A proline in a loop of the pyocin activator protein PrtN lay at the heart of this binding site, where the first and third binding loops of a nanobody, CDR1 and CDR3, both rested against it.

Target sequence: MKQPTDLPSTAFMLAMRYQSQHIPLADVIKQYMPHLTYDYAHRRATEQSLPFPVFRSDPNSKKSAYLVRVSDLALWLDSVAEQAARDWKNVNE

Starting nanobody: QLQLVESGGGLVQAGGSMRLSCAASRNIDFYSVGWHRQAPGKQRELVAKILGDRTYYADSVKGRFTISRDNTKNTVYLQMNSLKVEDTAVYYCAATSVRDLDDYWGQGTQVTVSS

Structure prediction before any mutation:
Amino acid sequence: MKQPTDLPSTAFMLAMRYQSQHIPLADVIKQYMPHLTYDYAHRRATEQSLPFPVFRSDPNSKKSAYLVRVSDLALWLDSVAEQAARDWKNVNE
Amino acid sequence: QLQLVESGGGLVQAGGSMRLSCAASRNIDFYSVGWHRQAPGKQRELVAKILGDRTYYADSVKGRFTISRDNTKNTVYLQMNSLKVEDTAVYYCAATSVRDLDDYWGQGTQVTVSS
């Protein structure tokens, strides 16, 4: 089993940055996907077709904001980094 | 272009089991792949999603459904146990590339749970 490092996980760092285990989708787009318009991202959220799950802050209100669990966002960010690392290896080896 | 083909749907009695398959036309290592369902008159909802080794489930299916992946066959499975009439829906396989966010959908497969 791999020993844990002293470096905090992506999920822990995100939770500390946002002081929450849930992040508004608008903030996720602004910080991590700024090339998307919010209207496009919102449409993908209504279809559940983003690479991470989303949910309404009030499931009974169509006006409530979409939220992302920190753990789901962290997994996506780490997967993007893993793909980039594999691409780097393929070019440089 | 990634193509997704669902199979395994059909008619099953309540309490029964069924396994859906989603065959991808190429490697899916860096795709978030999931199953969605749409019952008549309802909005389409996420049922389960897999990225890498991590899985997510809707609360309504936790403990009953299992998503899994066979990387050698580029195939994602949804094992559905303890089926209920309210699980009746068209089930769609969908994939999103993690880097480019390209979005791909299958044509859907009908699952009907009779009492």

That proline was Pro51. Beside it, a target helix offered the nonpolar side chains of Leu75 and Trp76, followed by a polar stretch containing Glu82, Gln83, Arg86 and Asp87. Residues are numbered sequentially along each chain, without an antibody numbering scheme.

Nothing here was measured: all structures and outcomes are computed predictions. Each variant carried one or more swaps in the binder and was compared with its parent, the best design up to that point.

## Phe30Leu

The first swap replaced Phe30 of CDR1, whose ring lay against target Glu82, Gln83 and Arg86. After Phe30Leu, the binder was predicted to hold the target far more loosely than the parent did. No reliable pose emerged. Long polar side chains have carbon stems that a ring can cover, and in this setting the smaller leucine probably covered them too poorly.

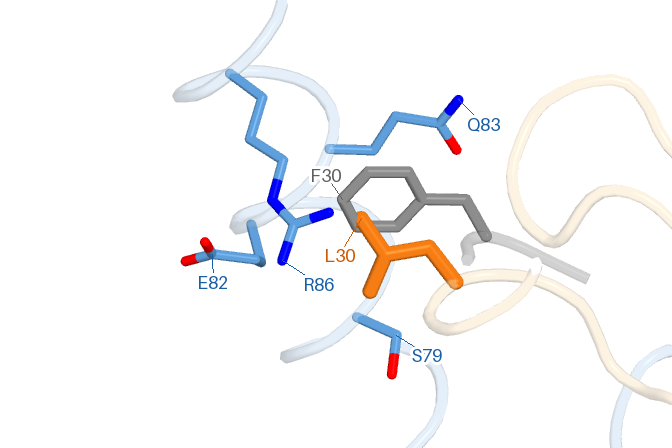
Phe30Leu, with the old side chain in gray, the new one in orange, and target Ser79, Glu82, Gln83 and Arg86 in blue. These views use one predicted model apiece and draw its polar contacts as dashes; the text goes by what most predictions agree on, which may be fewer bonds.

## Leu51Thr

Leu51 of CDR2 touched target Leu75 and Ser79. For this binder, Leu51Thr greatly hindered predicted binding. The nanobody could not be placed with confidence, perhaps because short, polar threonine made a poor partner for the target's leucine.

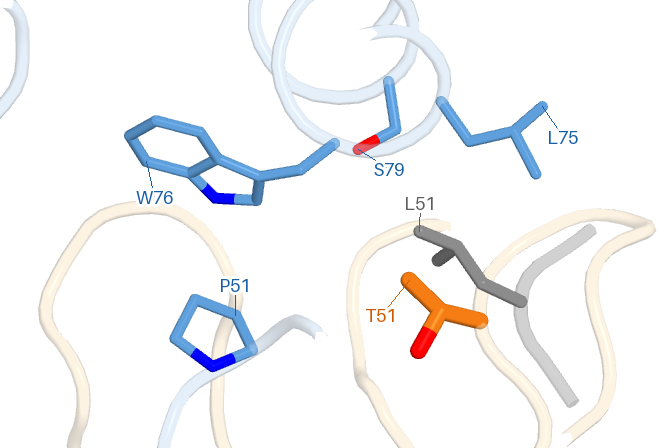
Leu51Thr beside target Pro51, Leu75, Trp76 and Ser79.

## Asp100Tyr

Asp100 of CDR3 had no steady contact with the target. The modelled interaction of the Asp100Tyr variant lost strength against the parent. The tyrosine only grazed target Asp87, so here it seemed to add bulk without finding a useful partner.

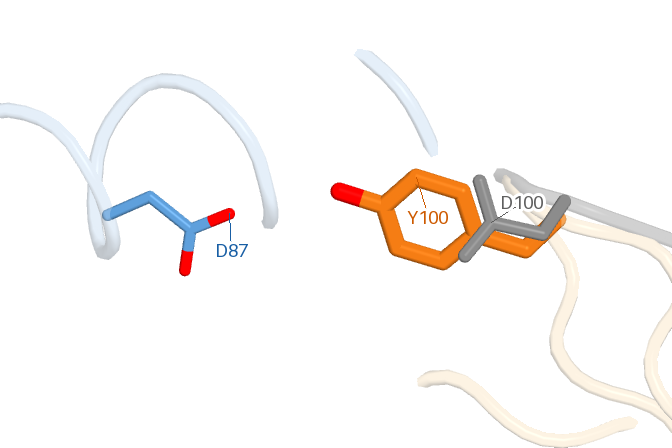
Asp100Tyr near target Asp87.

## Arg54Asn

Arg54 of CDR2 leaned on target Leu75. After Arg54Asn, the binder was predicted to hold on more tightly, and this variant became the parent.

Asn54 kept the Leu75 contact and formed hydrogen bonds to target Asp72 and the backbone of Ser71. The backbone of binder Thr55 also gained a hydrogen bond to target Arg69. A short amide can both donate and accept hydrogen bonds, and it probably let the loop settle closer than arginine had.

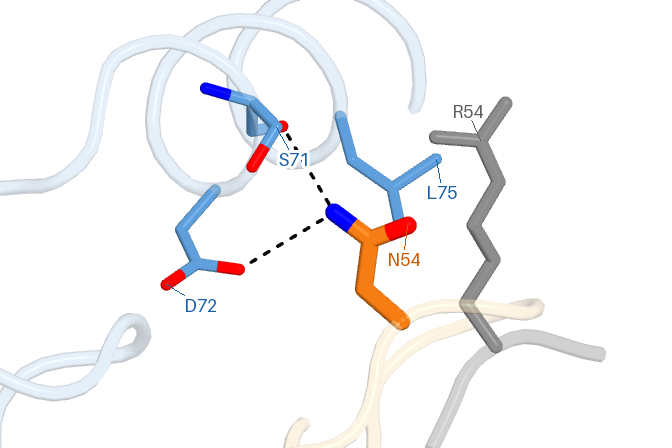
Arg54Asn with target Ser71, Asp72 and Leu75.

## Asp29Trp + Ser32Val

In CDR1, Asp29 formed a salt bridge with target Arg86, while Ser32 touched target Pro51 and hydrogen-bonded to its backbone. Together, these swaps severely hindered computed binding.

Trp29 merely brushed target Glu82, and Val32 met Pro51 without the hydrogen bond. In CDR2, Leu51, Asn54 and Thr55 lost their links to target Trp76, Ser71 and Arg69, respectively. Removing the polar anchors may have shifted the whole binder, though neither swap could be blamed alone.

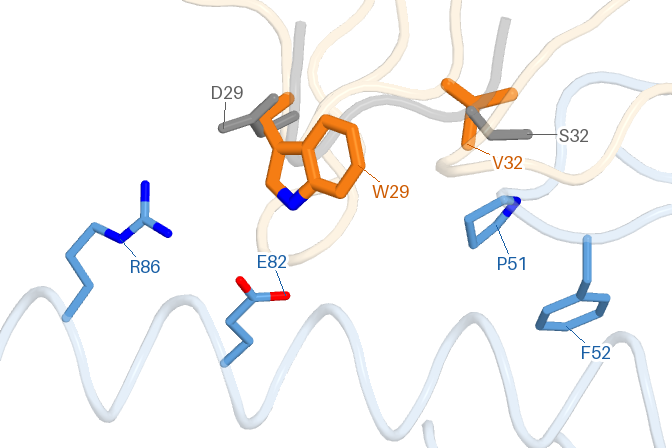
Asp29Trp + Ser32Val with target Pro51, Phe52, Glu82 and Arg86.

## Ser32Ala + Leu101Tyr

This variant changed Ser32, the partner of target Pro51, and Leu101 of CDR3, which nestled against target Met33, Leu36 and Pro51 and made a backbone hydrogen bond to Arg44. Its predicted interaction lost strength against the parent.

Tyr101 kept those contacts and added target His35 and Trp76, while binder Asp103 reached Arg44. Ala32 still touched Pro51 but lacked the hydrogen bond, and the CDR2 bonds to target Ser71 and Arg69 disappeared again. The extra packing apparently did not repay the lost polar contacts.

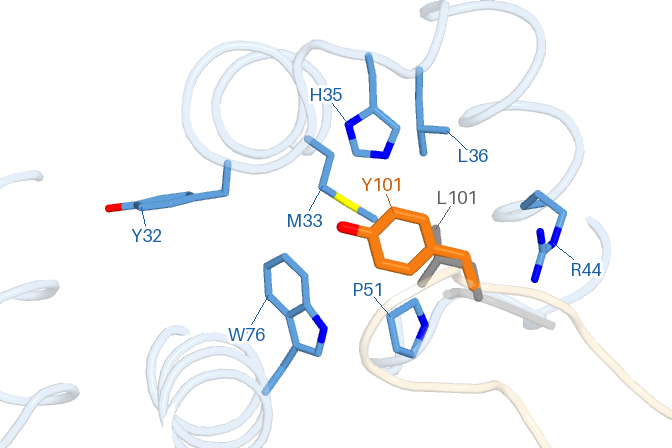
Leu101Tyr among target Met33, His35, Leu36, Arg44, Pro51 and Trp76.

## Leu51Ala + Asn54His

In this parent, binder Leu51 touched target Leu75 and Trp76, and binder Asn54 engaged Ser71, Asp72 and Leu75. After both swaps, the binder was expected to hold on far more loosely. Its position became uncertain. Alanine may have left a hydrophobic gap, and histidine may have fitted poorly where the small amide had been.

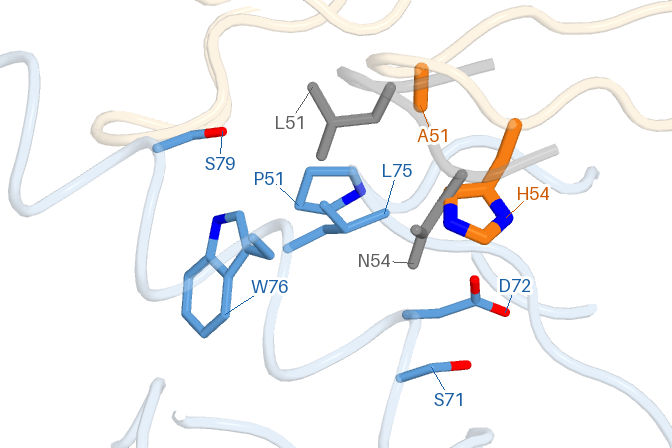
Leu51Ala + Asn54His with target Pro51, Ser71, Asp72, Leu75, Trp76 and Ser79.

## Phe30Gly + Arg99Tyr

Binder Phe30 covered target Glu82, Gln83 and Arg86, while Arg99 of CDR3 lay along Gln83 and formed a salt bridge with target Asp87. This pair of swaps greatly hindered predicted binding. There was no dependable pose to inspect, but removing a ring and a positive charge plausibly undermined both loops' hold on this end of the helix.

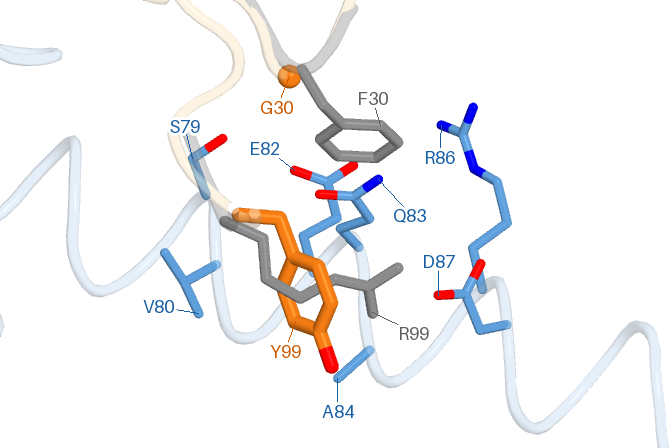
Phe30Gly + Arg99Tyr laid onto the parent's pose, near target Glu82, Gln83, Arg86 and Asp87.

## Asp29Gly + Phe30Gly

These CDR1 neighbors supplied the salt bridge to target Arg86 and the packing around Glu82 and Gln83. The double-glycine variant's computed interaction lost much of the parent's strength. No clear binding arrangement remained. Glycine has no side chain to make those contacts, and two in a row probably also made the loop floppier.

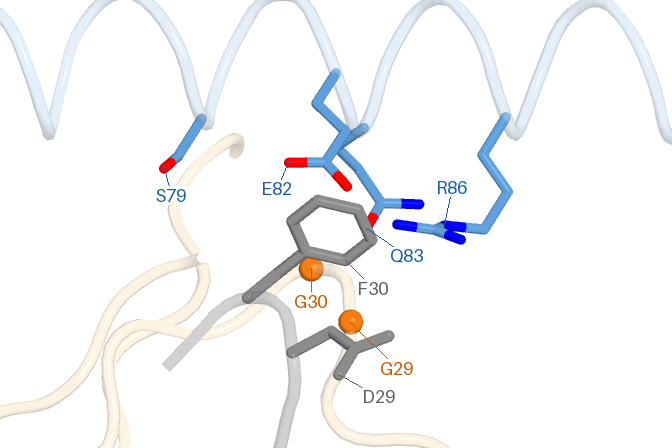
Asp29Gly + Phe30Gly opposite target Ser79, Glu82, Gln83 and Arg86.

## Phe30Leu + Gly52Lys

Leucine again replaced the ring over target Glu82, Gln83 and Arg86, this time alongside a swap at Gly52 of CDR2, which only skimmed target Leu75. The binder was predicted to hold on more tightly than the parent did, and both swaps were carried forward.

Leu30 kept the ring's contacts and added target Ser79. Lys52 lay against Leu75 and formed a salt bridge with Glu82, using both its carbon stem and its charged tip. There were possible costs: Lys52 sat near target Arg86 and binder Asp29 near Glu82, both like-charge pairings, and binder Leu101 left target Leu36.

Since Phe30Leu alone had fared badly, lysine may have steadied a pose in which leucine fitted. However, Asn54 had also arrived in the meantime, so the comparison did not isolate lysine's effect.

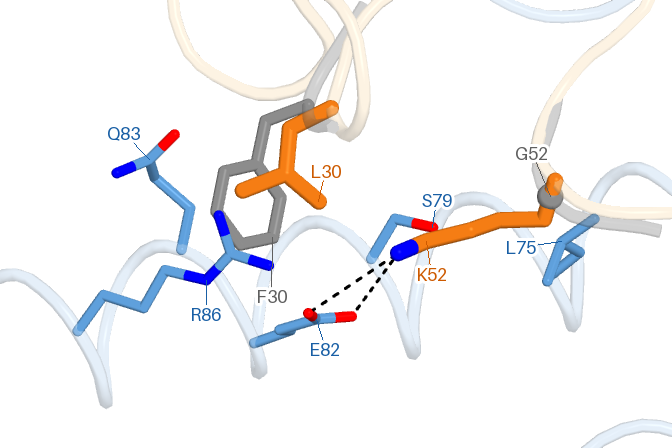
Phe30Leu + Gly52Lys with target Leu75, Ser79, Glu82, Gln83 and Arg86.

## Asp29His + Thr96Leu

Binder Asp29 paired with target Arg86 while lying close to Glu82. Thr96 of CDR3 touched target Ser49, Leu50 and Pro51 and hydrogen-bonded to the Ser49 backbone. For this binder, the two swaps sharply hindered modelled binding. The complex was too uncertain to read. Leucine lacks threonine's hydroxyl and may have crowded the target loop, while histidine gave up the negative charge facing Arg86.

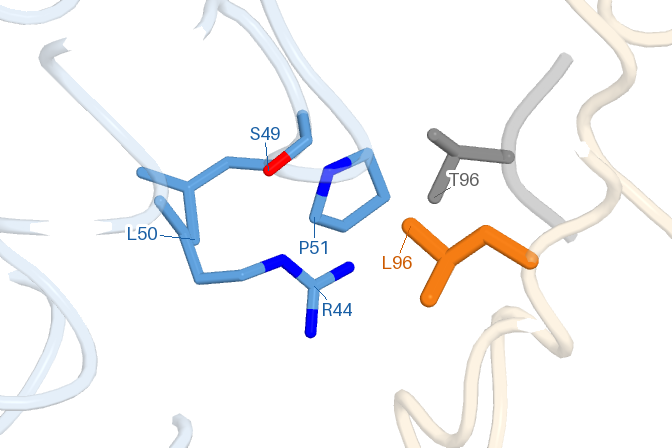
Thr96Leu beside target Arg44, Ser49, Leu50 and Pro51.

## Ser32Val + Asn54Asp

Binder Ser32 hydrogen-bonded to target Pro51, and binder Asn54 to target Ser71 and Asp72. This variant's predicted interaction was far weaker than the parent's. It yielded no trustworthy pose. Neither new side chain normally donates a hydrogen bond, and aspartate may also have been repelled by Asp72.

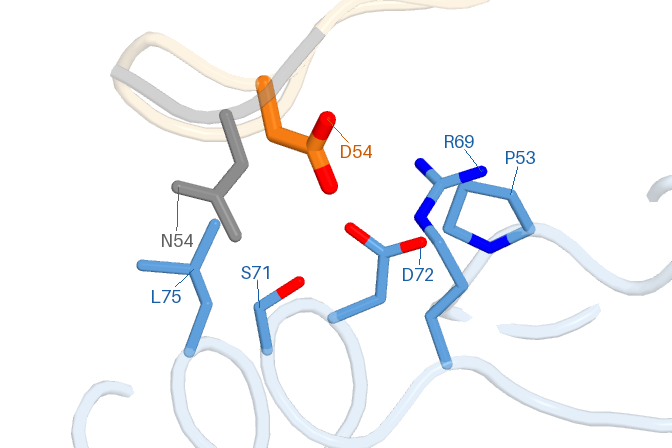
Asn54Asp with target Pro53, Arg69, Ser71, Asp72 and Leu75.

## Lys52Ser + Arg99Lys

Binder Lys52 and Arg99 formed salt bridges with target Glu82 and Asp87 and rested on Leu75 and Gln83, respectively. After these swaps, the binder was predicted to grip far more loosely. Its placement was unresolved. Serine was probably too short to replace lysine's contacts, and lysine at 99 kept the charge but perhaps not arginine's reach.

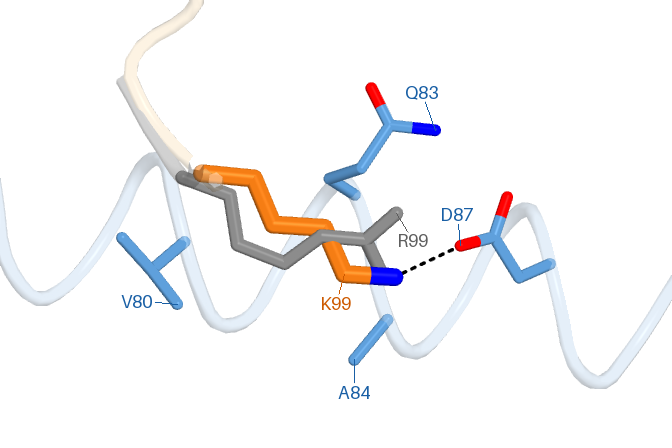
Arg99Lys near target Val80, Gln83, Ala84 and Asp87.

## Tyr56Phe + Asp100Tyr

Tyr56 of CDR2 sat against target Pro53, while binder Asp100 still had no steady partner. Together, the swaps helped predicted binding, and the variant became the parent.

Phe56 touched target Phe55 as well as Pro53, and Tyr100 now hydrogen-bonded to target Asp87. Binder Arg99 added contact with target Ala84, binder Asp103 no longer sat near the like charge of target Glu47, and binder Thr96 lost touch with target Leu50. A plain ring probably suited the nonpolar patch. Tyrosine at 100 had been unhelpful in the starting design, so its value seemed to depend on the surrounding swaps.

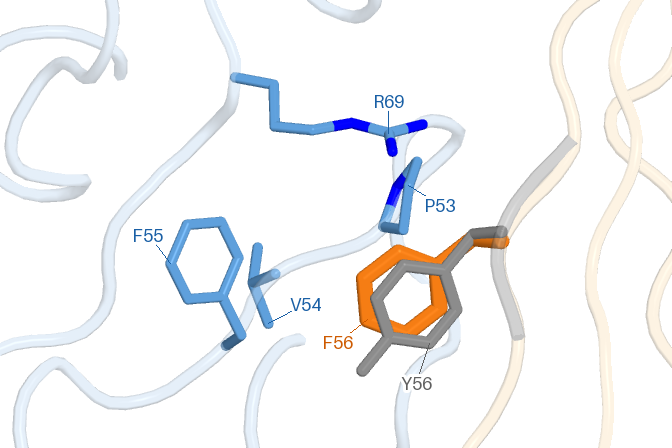
Tyr56Phe with target Pro53, Val54, Phe55 and Arg69.

## Leu30Thr + Lys52Trp

Binder Leu30 covered target Ser79, Glu82, Gln83 and Arg86, and binder Lys52 spanned Leu75 and Glu82. This variant's computed interaction lost a great deal of strength. No convincing pose was found. Tryptophan could not keep the salt bridge and may have been too bulky, while threonine offered less nonpolar surface.

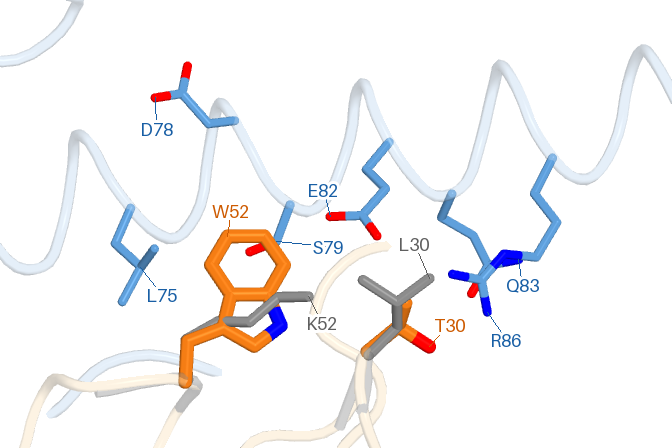
Leu30Thr + Lys52Trp laid onto the parent's pose, near target Leu75, Asp78, Ser79, Glu82, Gln83 and Arg86.

## Lys52Phe + Asn54His

Both CDR2 residues touched target Leu75, with Lys52 also bridging to Glu82 and Asn54 bonding to Ser71 and Asp72. With rings at both positions, the binder was expected to hold on far more loosely. Its contacts could not be assigned, but rings beside Leu75 were probably a poor substitute for those polar links.

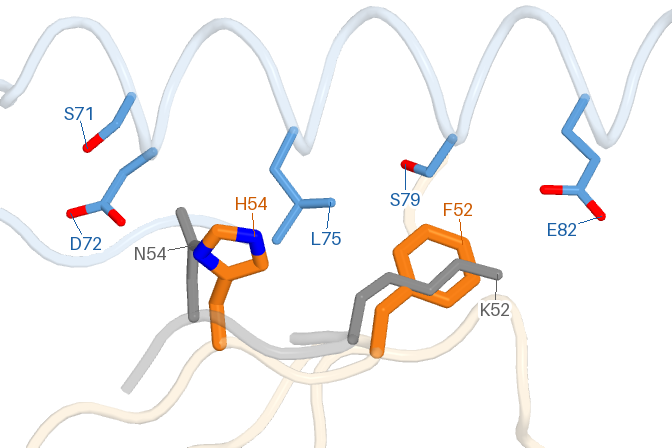
Lys52Phe + Asn54His with target Ser71, Asp72, Leu75, Ser79 and Glu82.

## Tyr100Phe

This swap removed only the hydroxyl of binder Tyr100, which hydrogen-bonded to target Asp87. For this binder, Tyr100Phe greatly hindered predicted binding.

Phe100 scarcely reached Asp87. Farther away, binder His36, Lys49 and Phe56 lost contact with target Gln48, Phe52 and Phe55, respectively, although binder Asp103 gained a salt bridge with target Arg44. Because this variant isolated the hydroxyl, it suggested that the bond to Asp87 helped keep the wider interface aligned.

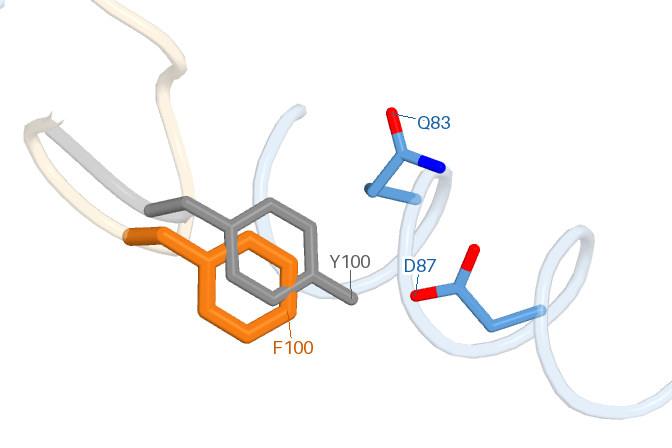
Tyr100Phe beside target Gln83 and Asp87.

## Leu30Asn + Phe56Met

Binder Leu30 lay on the target helix between Ser79 and Arg86, and binder Phe56 on target Pro53 and Phe55. This variant's modelled interaction fell far below the parent's in strength. The pose was again unreliable. Polar asparagine and flexible methionine may each have packed less well, but their effects could not be separated.

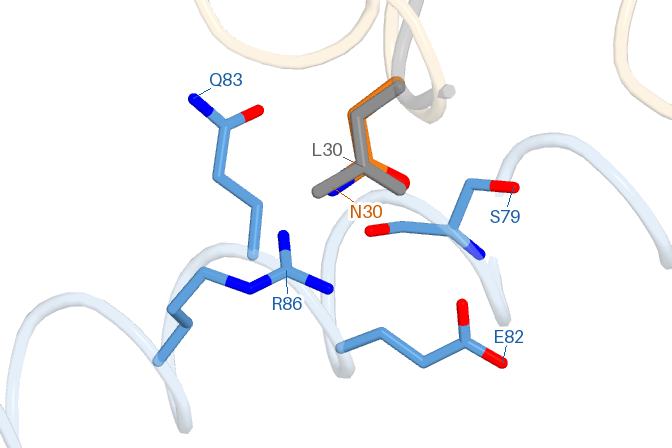
Leu30Asn with target Ser79, Glu82, Gln83 and Arg86.

## The resulting design

The best design overall carried Phe30Leu + Gly52Lys + Arg54Asn + Tyr56Phe + Asp100Tyr. It was predicted to bind far better than the starting nanobody, with a confidently modelled interface.

Final sequence: QLQLVESGGGLVQAGGSMRLSCAASRNIDLYSVGWHRQAPGKQRELVAKILKDNTFYADSVKGRFTISRDNTKNTVYLQMNSLKVEDTAVYYCAATSVRYLDDYWGQGTQVTVSS

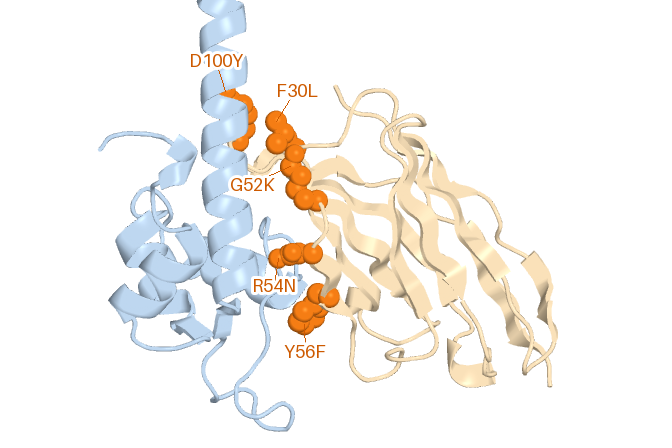
The whole final complex, with the target in pale blue, the binder in pale orange and the side chains that differ from the start as orange spheres.

## What this target wanted

Along the target helix, the predictions favored nonpolar packing flanked by well-matched polar groups. In CDR2, that meant Leu51 against target Leu75, the small amide of Asn54 at Ser71 and Asp72, and the long, positive Lys52 reaching Glu82. Binder position 30 suited a sizable hydrophobic residue, with leucine succeeding only in designs that also had Lys52 and Asn54. At target Asp87, the favored partners were binder Arg99 and Tyr100, whose hydroxyl mattered greatly in the final setting.

Around target Pro51, the predictions favored keeping the small hydroxyl side chains of binder Ser32 and Thr96, which bonded to the loop's backbone, with Leu101 packed alongside and Phe56 on target Pro53 and Phe55. Binder Val98 at target Trp76 and binder Lys49 at the loop also formed part of the interface, but were never varied.

The predictions argued against glycine or small polar residues at binder position 30, shortening Leu51, and replacing Ser32, Lys52 or Asn54. Variants that replaced Asp29 also fared badly, although its salt bridge was absent from the final model. Most of these warnings came from paired swaps, so they applied most firmly to the combinations tried. Overall, the predictions disfavored trading a well-placed hydrogen bond or salt bridge for extra bulk.